How does an antibody grip a surface where small hydrophobic side chains and backbone groups lie between charged residues? It has to cover the nonpolar parts without leaving a buried charge or hydrogen-bonding group unpartnered. The target here is the sulfur carrier protein ThiS from Actinomycetota, and the binder is an antibody Fv. All structures and outcomes below are computed, and none comes from experiment.

The target sequence is: MRVVLNGDDTQFDDGATVRNVIDALALPAEGRGVAVAVDAEVVPRGQWESTILQEGARVEVLRAIQGG

The starting design is: VH: EVQLLESGGGLVQPGGSLRLSCAASGFTFNDLAMSWVRQAPGKGLEWVSAIYIYFNKTYYADSVKGRFTISRDNSKNTLYLQMNSLRAEDTAVYYCARTDWDPDTGFDLWGRGTLVTVSS VL: QSVLTQPPSVSAAPGQKVTISCSGSSSNIGRNYVSWYQQLPGTAPKLLIYDNNERLSGIPDRFSGSKSGTSATLGITGLQTGDEADYYCGTYDGSRALWVFGGGTKLTVL

Predicted structure:
């Protein structure tokens, strides 16, 4: 399936979750310093594993540089 | 040093309005989530509202939705809570709180609080 | 009633251990990260534990957190009189799309 990840068309397996996107970006496994929104709704770190992406979902993933 | 300082609390009649301010120092709002958390006298903590600065997205507890508006001014490093149509049950100490990161990490920095009393 | 259930009070003697429970559901504790807050009398809350079991910098290792299923626990060993406070658990609730706190637990050190 296709998602728009930070503005770029990106392919994932059907049934992919926000967790799968985070893992594909090689970000810290615990997710500290990472913020996510899907279709303009913030997705807290604890919801990443259970948030299933729909075809054409707009996913914004940001990493906080100042997070220590 | 890193701190949050609330102001703007006071005595107001039911149906009235107040605007709370929370001045941040020692850090900037850029990548943070900020919240208001209140505590009625002798009671526990109640989350009121959050703004995710990063996404410019706001959320509200059902008890205040439609009456309260969270906002910020990044140039003044200040968070606001506009409270309208105040009710007696809104009487509380209002804390400004920072999430170091996303909303799941909790609130790592708190202000001292400001008291709002809604009474006839 | 708070969404997260805590005992209203717990007590123990100095030097002893106490645990404070926080009970919720799959939509909050079950899927999300729990944090714990200490509120000393007359002061603002202070974060102790985040991410279920991680101590904030400067918090003594006699404070610990854990989570199992839909319940979380704050453990305090080596109790000191300065630990007398109200303790709150908190987490995100996915079904409500908002943050929730427990009702708080008053710890008395006898």
């Amino acid at each position: 399936m296709r998602v728009v990840l930070n503005g770029d068309d990106t392919q994932f397996d059907d049934g992919a979750t926000v967790r799968n996107v985070i893992d594909a970006l090689a970000l810290p496994a615990e997710g500290r310093g990472v913020a996510v929104a899907v279709d303009a709704e913030v997705v807290p770190r604890g919801q990443w594993e259970s948030t299933i992406l729909q075809e054409g979902a707009r996913v914004e993933v940001l990493r906080a540089i100042q997070g220590g | 040093e890193v701190q949050l300082l609330e102001s703007g609390g006071g005595l107001v009649q039911p149906g009235g309005s107040l605007r709370l301010s929370c001045a941040a120092s020692g850090f900037t709002f850029n990548d943070l989530a900020m919240s208001w958390v209140r505590q009625a006298p002798g009671k526990g903590l109640e989350w009121v509202s959050a703004i995710y600065i990063y996404f410019n997205k706001t959320y509200y507890a059902d008890s205040v939705k439609g009456r309260f508006t969270i906002s910020r001014d990044n140039s003044k490093n200040t968070l606001y809570l506009q409270m309208n149509s105040l009710r007696a049950e809104d009487t509380a100490v209002y804390y400004c709180a920072r999430t170091d990161w996303d909303p799941d990490t909790g609130f790592d920095l708190w202000g001292r609080g400001t008291l709002v009393t809604v009474s006839s | 009633q708070s969404v997260l259930t805590q005992p209203p009070s717990v007590s123990a003697a100095p030097g002893q251990k106490v645990t404070i429970s926080c009970s919720g559901s799959s939509s909050n504790i079950g899927r999300n990260y729990v944090s714990w807050y200490q509120q000393l009398p007359g002061t603002a809350p202070k974060l102790l534990i985040y991410d279920n079991n991680e101590r904030l910098s400067g918090i003594p290792d006699r404070f610990s957190g854990s989570k199992s299923g839909t319940s979380a626990t704050l453990g305090i060993t080596g109790l000191q009189t300065g630990d007398e406070a109200d303790y709150y658990c908190g987490t995100y609730d996915g079904s409500r799309a908002l943050w929730v706190f427990g009702g708080g637990t008053k710890l008395t050190v006898l």

Numbering is sequential along each chain. Antibody residues are marked heavy or light, and all others belong to the target. Each mutant is made from, and compared with, the best design so far, called the parent sequence.

What does heavy D31I/F55Y/D104W/T105F do to the starting design? It is predicted to diminish binding sharply. Heavy Phe55 of CDR-H2 ordinarily covers Ala35, Val36, Ala37, Val42 and Leu62, and heavy Asp104 hydrogen-bonds to the Gly46 backbone, while heavy Asp31 and Thr105 only graze the target. The mutant cannot be placed reliably. A hydroxyl on the nonpolar patch or added bulk in CDR-H3 could be responsible.

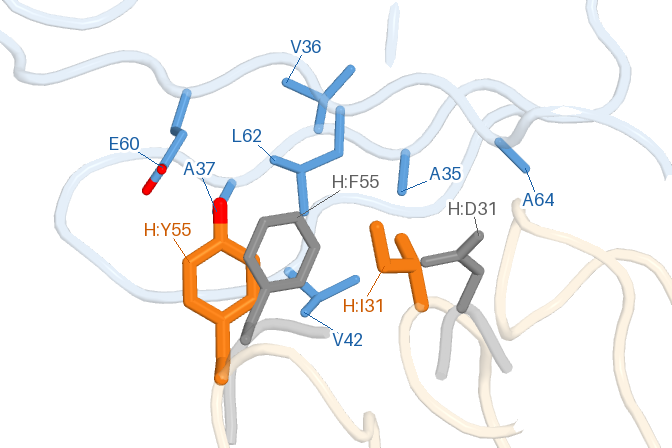
Heavy F55Y and D31I are shown near Ala35, Val42, Leu62 and Ala64, with old side chains gray, new ones orange and target residues blue. Here and below, any dashes link polar atoms that lie close in one sampled model; the discussion ignores those that don't recur across predictions.

How does heavy Y54Q with light D93E compare? This mutant is a better predicted binder and becomes the parent sequence. Heavy Gln54 rests against Leu62 as the tyrosine did, and light position 93 has no lasting contact in either form. Nearby in CDR-L3, the light Gly94 backbone gains a hydrogen bond to Gln47 and light Ala97 meets Val42, though some packing is lost elsewhere. The benefit may come from this resettling.

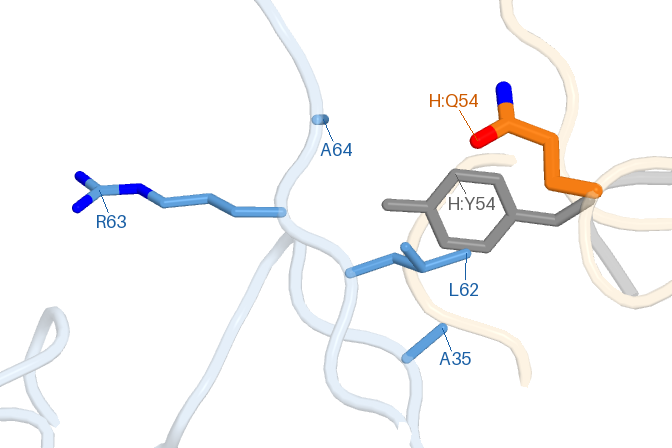
Heavy Y54Q is shown with Ala35, Leu62, Arg63 and Ala64.

What follows from heavy Y59L with light Y33I? The pair is expected to reduce affinity greatly, and no dependable complex emerges. Heavy Tyr59 lies against Val42 and hydrogen-bonds to its backbone and to Glu41. Light Tyr33 covers Arg45 and Gly46 and hydrogen-bonds to the arginine. Aliphatic replacements offer neither a flat ring nor a hydroxyl, which plausibly weakens both sites.

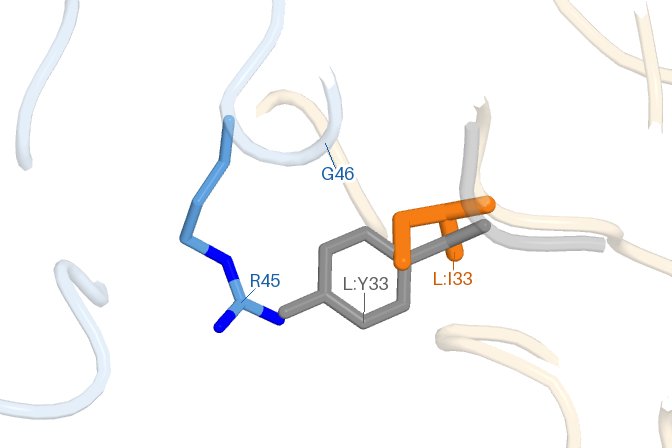
Light Y33I is shown beside Arg45 and Gly46.

Where does heavy N56G/K57R with light R96F/W99T lead? It is predicted to boost binding, and all four changes are carried forward. Heavy Arg57 keeps the lysine's salt bridge to Glu41, and its broader guanidinium also reaches the Ala40 backbone while the side chain leans on Val42. Light Phe96 settles against Glu41, where the arginine only brushed Gln47. Heavy Asp104 also gains a salt bridge to Arg45. Heavy position 56 and light position 99 make no lasting contact, so the new arginine and phenylalanine are likely contributors, though neither is tested alone.

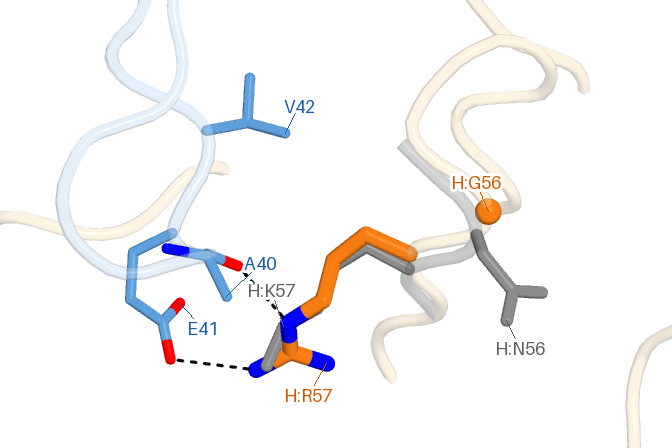
Heavy K57R and N56G are shown with Ala40, Glu41 and Val42.

What is the effect of heavy L32Q with light D51G? The result is a much poorer predicted binder. Light Asp51 of CDR-L2 forms salt bridges with Arg32 and Arg45, and glycine forms none. Light Glu54 picks up Arg32, apparently without making up the difference. Heavy Leu32 gives up only a faint contact with Ala35, so the missing carboxylate is the likelier cause.

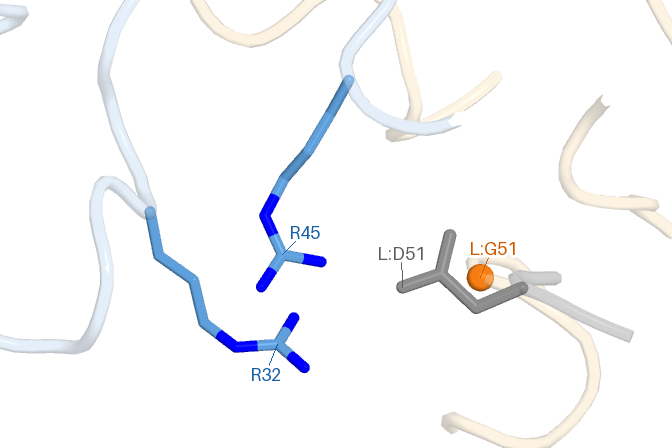
Light D51G is shown with Arg32 and Arg45.

How does heavy F55W/Y59S/D104S with light D51N fare? It is expected to reduce affinity severely, and its placement on the target is uncertain. Heavy Asp104 and light Asp51 both pair with Arg45 in the parent sequence, and both become neutral. Serine is probably too short to replace heavy Tyr59 at Glu41 and Val42, and tryptophan may crowd the patch under heavy Phe55. Any of these could matter.

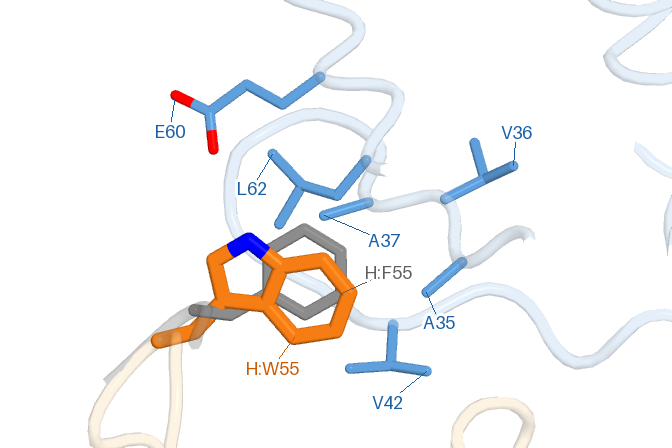
Heavy F55W is shown with Ala35, Val36, Ala37, Val42, Glu60 and Leu62.

What happens with light Y33R/Y50L? These changes are predicted to diminish binding strongly. Light Tyr33 lies over Arg45 and Gly46, whereas the new arginine puts a positive charge close to Arg45. Repulsion and the loss of the ring are reasonable explanations, even though heavy Asp102 gains a salt bridge to Arg45. Light position 50, in the framework, only skims Arg32 with either side chain.

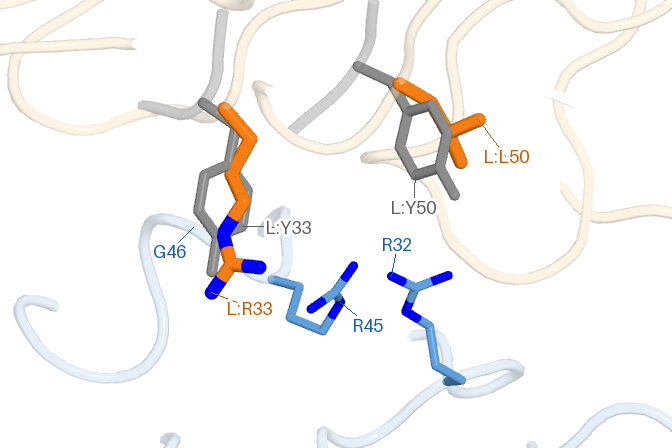
Light Y33R and Y50L are shown with Arg32, Arg45 and Gly46.

What about heavy Y59P with light G94H? This is a far poorer predicted binder, with no trustworthy bound structure. Proline cannot supply the hydrogen bonds of heavy Tyr59 to Glu41 and Val42, and it may distort the antibody's strand. Light Gly94 bonds to Gln47 through its backbone, an arrangement that might not accommodate a side chain.

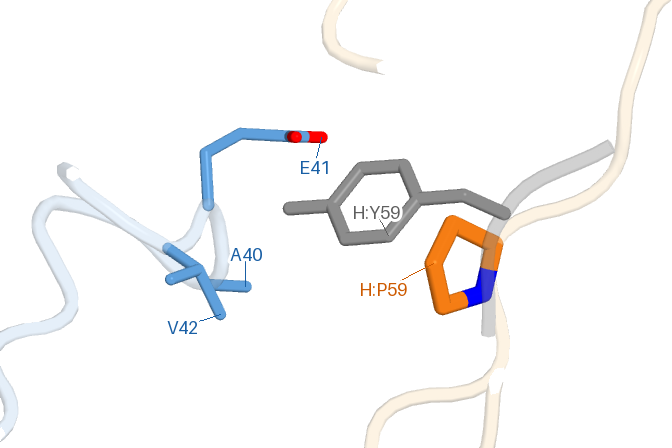
Heavy Y59P is shown beside Ala40, Glu41 and Val42.

How does the design respond to heavy D31V/D102E? The pair is expected to enhance affinity, and it joins the parent sequence. Heavy Asp102 of CDR-H3 sits at the fringe of Arg32, Gly33 and Arg45, and glutamate, one methylene longer, reaches a salt bridge with Arg32. Heavy position 31 has no lasting contact before or after, and heavy Trp101 lets go of Leu62 and Arg63. The bridge is the visible gain, but that does not establish it as the cause.

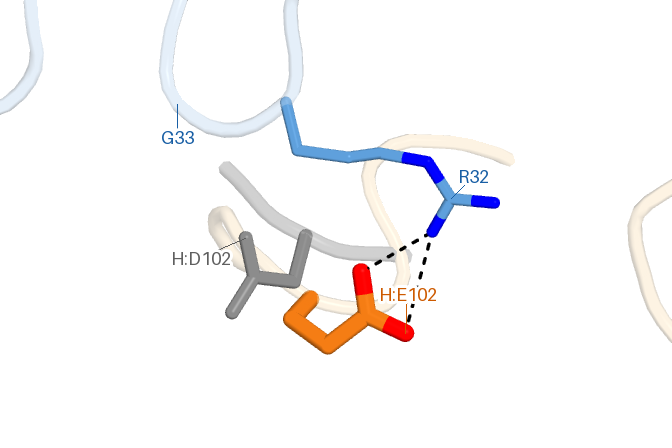
Heavy D102E is shown with Arg32 and Gly33.

What comes of heavy F55H/E102A/T105S with light Y33W? Predicted binding is greatly diminished. The smaller, more polar heavy His55 keeps Leu62 but leaves Ala35, Val36, Ala37 and Val42. Heavy Ala102 cannot pair with Arg32, and heavy Ser105 loses a marginal contact with Arg45. Light Trp33 still covers Arg45 and Gly46, but without the tyrosine's hydrogen bond, and heavy Tyr59 loses its bond to Glu41. Uncovering the hydrophobic patch is probably an important part of the cost.

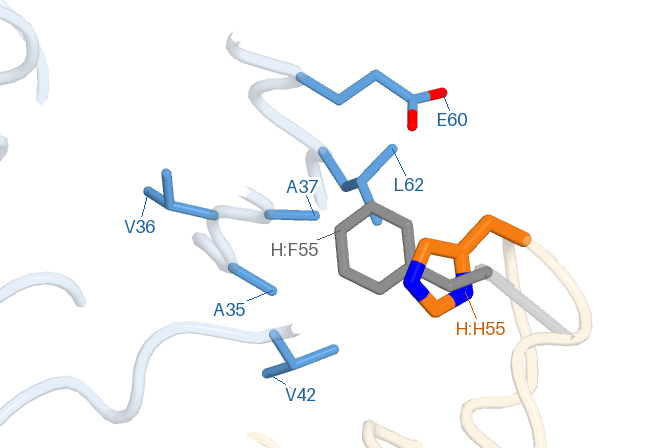
Heavy F55H is shown with Ala35, Val36, Ala37, Val42, Glu60 and Leu62.

What does light N32L/Y33G do? It is expected to reduce affinity by a wide margin, and the complex cannot be modelled with confidence. In the parent sequence these CDR-L1 neighbors hold a short target helix, with light Asn32 hydrogen-bonded to Gln47 and light Tyr33 on Arg45 and Gly46. Leucine has no polar group and glycine no side chain, so that hold presumably fails.

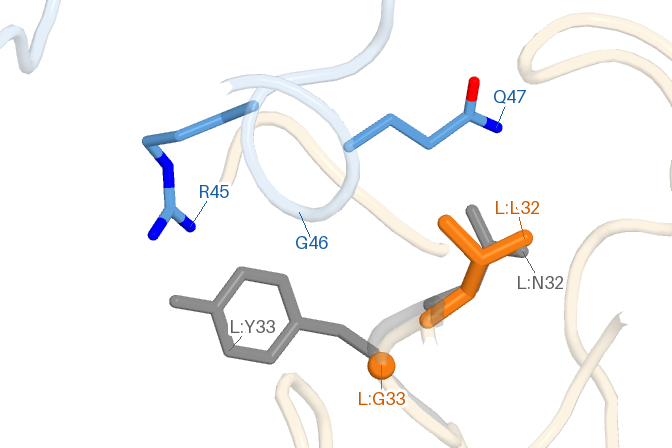
Light N32L and Y33G are shown with Arg45, Gly46 and Gln47, the mutant laid onto the parent sequence's pose.

How does heavy Y52N/R57F/D104R with light D51S compare? It makes a much poorer predicted binder, with no well-defined position on the target. The changes remove the ring of heavy Tyr52 from Val42 and the charge of heavy Arg57 from Glu41. Of the two aspartates paired with Arg45, one becomes neutral and the other positive. Charge complementarity probably suffers in both regions.

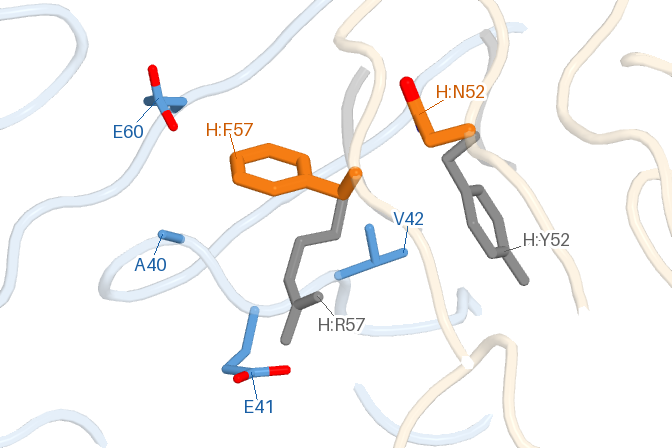
Heavy R57F and Y52N are shown with Ala40, Glu41, Val42 and Glu60, the mutant laid onto the parent sequence's pose.

What is the outcome of heavy Y52L/F55Y? The pair is predicted to diminish binding markedly. Heavy Leu52 still meets Val42, but heavy Tyr55 hydrogen-bonds to Glu60 and lies on Ala37, Ala40 and Leu62, leaving Ala35, Val36 and Val42. The antibody shifts, and heavy Arg57 and Tyr59 both lose Val42. The hydroxyl may draw the ring toward a polar partner at the expense of the wider fit, though the leucine could also contribute.

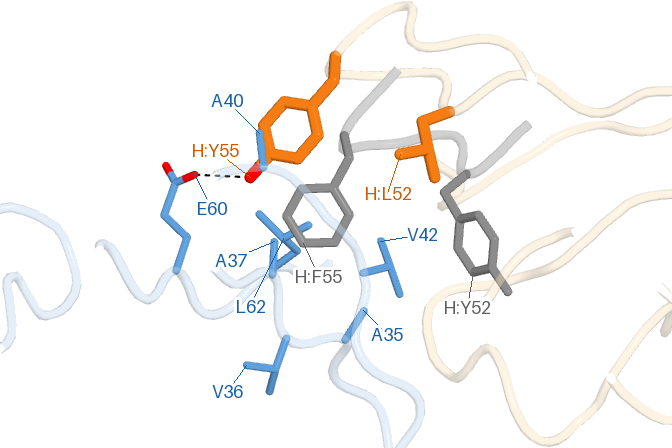
Heavy F55Y and Y52L are shown with Ala35, Ala37, Ala40, Val42, Glu60 and Leu62.

Where does heavy W101D with light F96N leave the design? Expected affinity is greatly reduced. Heavy Trp101 spreads across Gly33, Val34, Ala35 and Ala64, and aspartate retains only Ala64. Light Asn96 keeps the backbone hydrogen bond to Gln47 but loses the phenylalanine's contact with Glu41, Val42 and Val43. The bridge from heavy Glu102 to Arg32 also disappears. Small polar side chains seem unable to replace the surface that these rings bury.

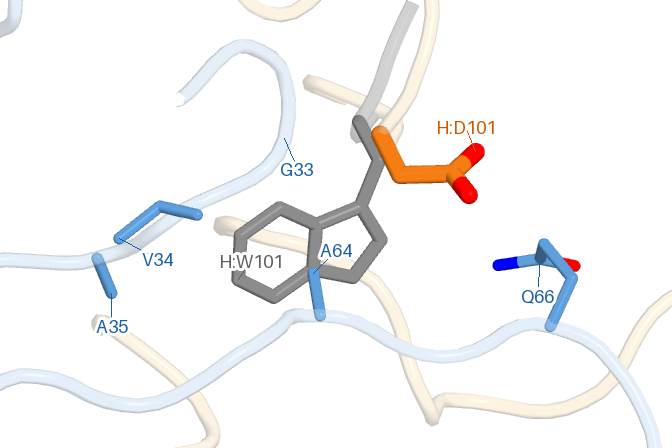
Heavy W101D is shown with Gly33, Val34, Ala35, Ala64 and Gln66.

What happens on making heavy R57K/Y59F? This mutant is a far poorer predicted binder. Both positions still touch Val42, and heavy Lys57 still pairs with Glu41. What goes is hydrogen bonding, from the arginine to the Ala40 backbone and from the tyrosine to Glu41 and the Val42 backbone. With charge and ring preserved, these bonds are the likely explanation, although their separate worth is unknown.

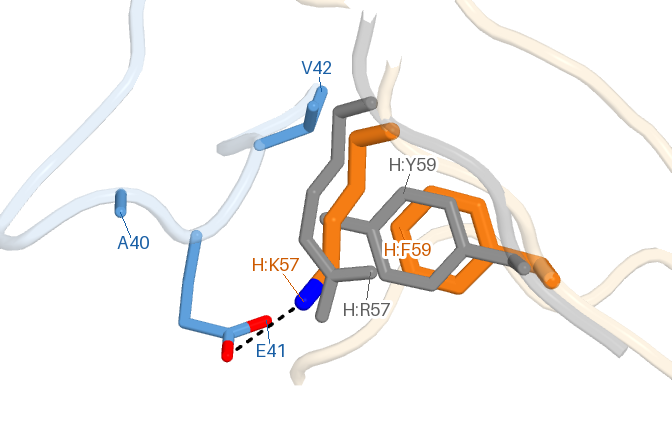
Heavy R57K and Y59F are shown with Ala40, Glu41 and Val42.

How does heavy F29S/A33Y/I53V with light L98S fare? It is predicted to diminish binding substantially. None of these positions holds a lasting contact before or after, so direct contacts do not explain the result. Elsewhere some packing is gained, but the links from heavy Tyr59 to Glu41, heavy Glu102 to Arg32 and light Arg31 to Ser50 are lost. The changed residues may support the shapes of the loops.

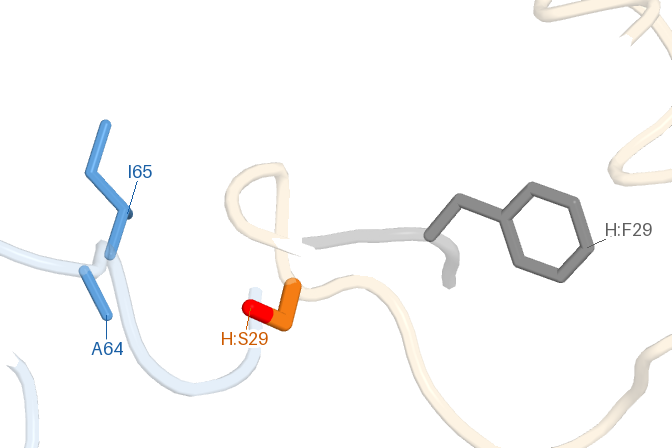
Heavy F29S is shown with Ala64 and Ile65, the parent sequence laid onto the mutant's pose.

What follows from light N32Y/D51Q? The changes are expected to reduce affinity steeply. Light Tyr32 touches Gln47 without the asparagine's hydrogen bond, and neutral light Gln51 gives up the salt bridge to Arg45. Light Tyr33 also loses its packing against that arginine. New contacts from light Phe96 to Pro44 and Gln47 apparently cannot replace these polar interactions.

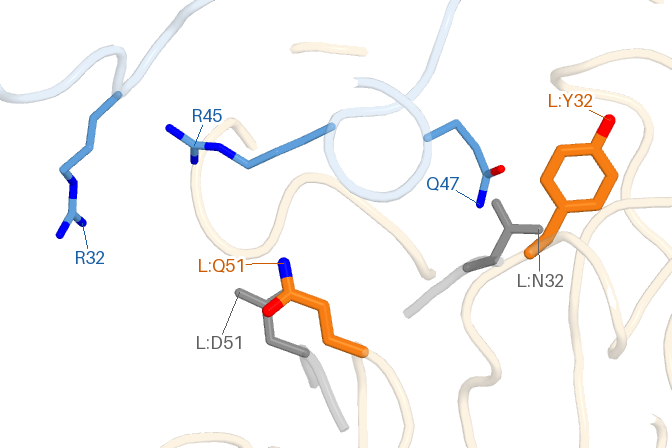
Light N32Y and D51Q are shown with Arg32, Arg45 and Gln47.

What does heavy E102N with light R31G do? Predicted binding is essentially unchanged, and the parent sequence is kept. Heavy Asn102 only grazes Arg32 in place of the salt bridge, and light Gly31 brushes Gly46 and Gln47 in place of the arginine's hydrogen bond to Ser50. Both interactions appear dispensable, perhaps because water competes for them. This cautions against crediting the earlier gain from heavy D31V/D102E to the bridge alone.

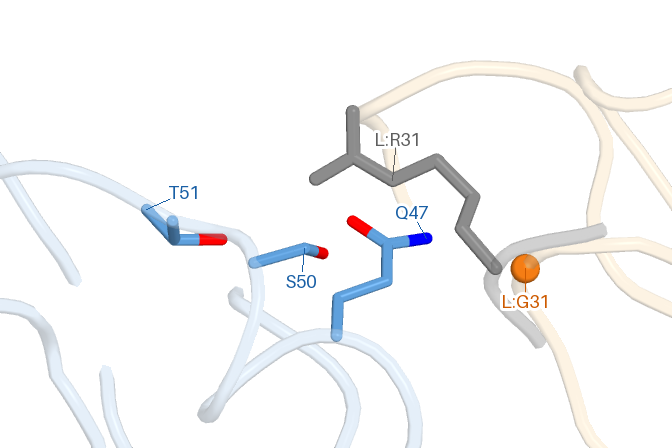
Light R31G is shown with Gln47, Ser50 and Thr51.

The best design overall carries heavy D31V/Y54Q/N56G/K57R/D102E and light D93E/R96F/W99T. It is a far better predicted binder than the starting design, and its interface is modelled with confidence.

Its sequence is: VH: EVQLLESGGGLVQPGGSLRLSCAASGFTFNVLAMSWVRQAPGKGLEWVSAIYIQFGRTYYADSVKGRFTISRDNSKNTLYLQMNSLRAEDTAVYYCARTDWEPDTGFDLWGRGTLVTVSS VL: QSVLTQPPSVSAAPGQKVTISCSGSSSNIGRNYVSWYQQLPGTAPKLLIYDNNERLSGIPDRFSGSKSGTSATLGITGLQTGDEADYYCGTYEGSFALTVFGGGTKLTVL

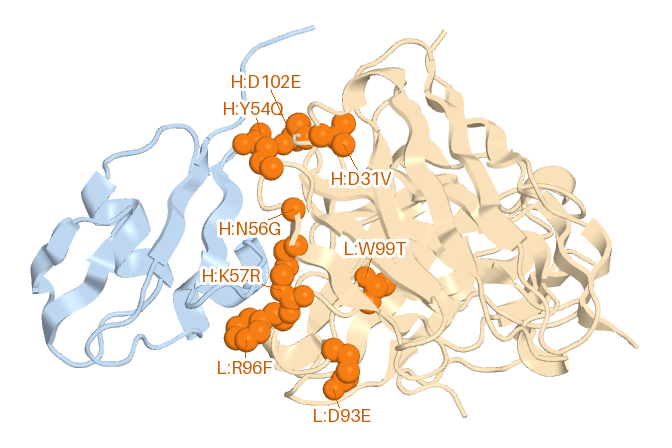
The whole final complex is shown with the target pale blue, the binder pale orange and the side chains that differ from the start as orange spheres.

What, then, does this target want? Since the changes come in groups, the preference at any one position is an inference. The predictions favor aromatic cover for its nonpolar surface: heavy Phe55 over Ala35 to Ala37, Val42 and Leu62, heavy Trp101 over Gly33 to Ala35 and Ala64, and light Phe96 along Glu41 to Val43, with heavy Tyr52 also on Val42. At Glu41 and the neighboring backbone, they favor the hydrogen bonds of heavy Arg57 and Tyr59. Around Arg45 they favor carboxylates at light 51 and heavy 104 and a tyrosine at light 33, with light Asn32 bonding to Gln47. Heavy 102 and light 31 appear more tolerant.

The predictions argue against positive charge or lost carboxylates near Arg45, against polar or larger rings at heavy 55, and against trading hydrogen-bonding side chains for nonpolar ones. They also favor caution with residues that support the loops, even those that never touch the target.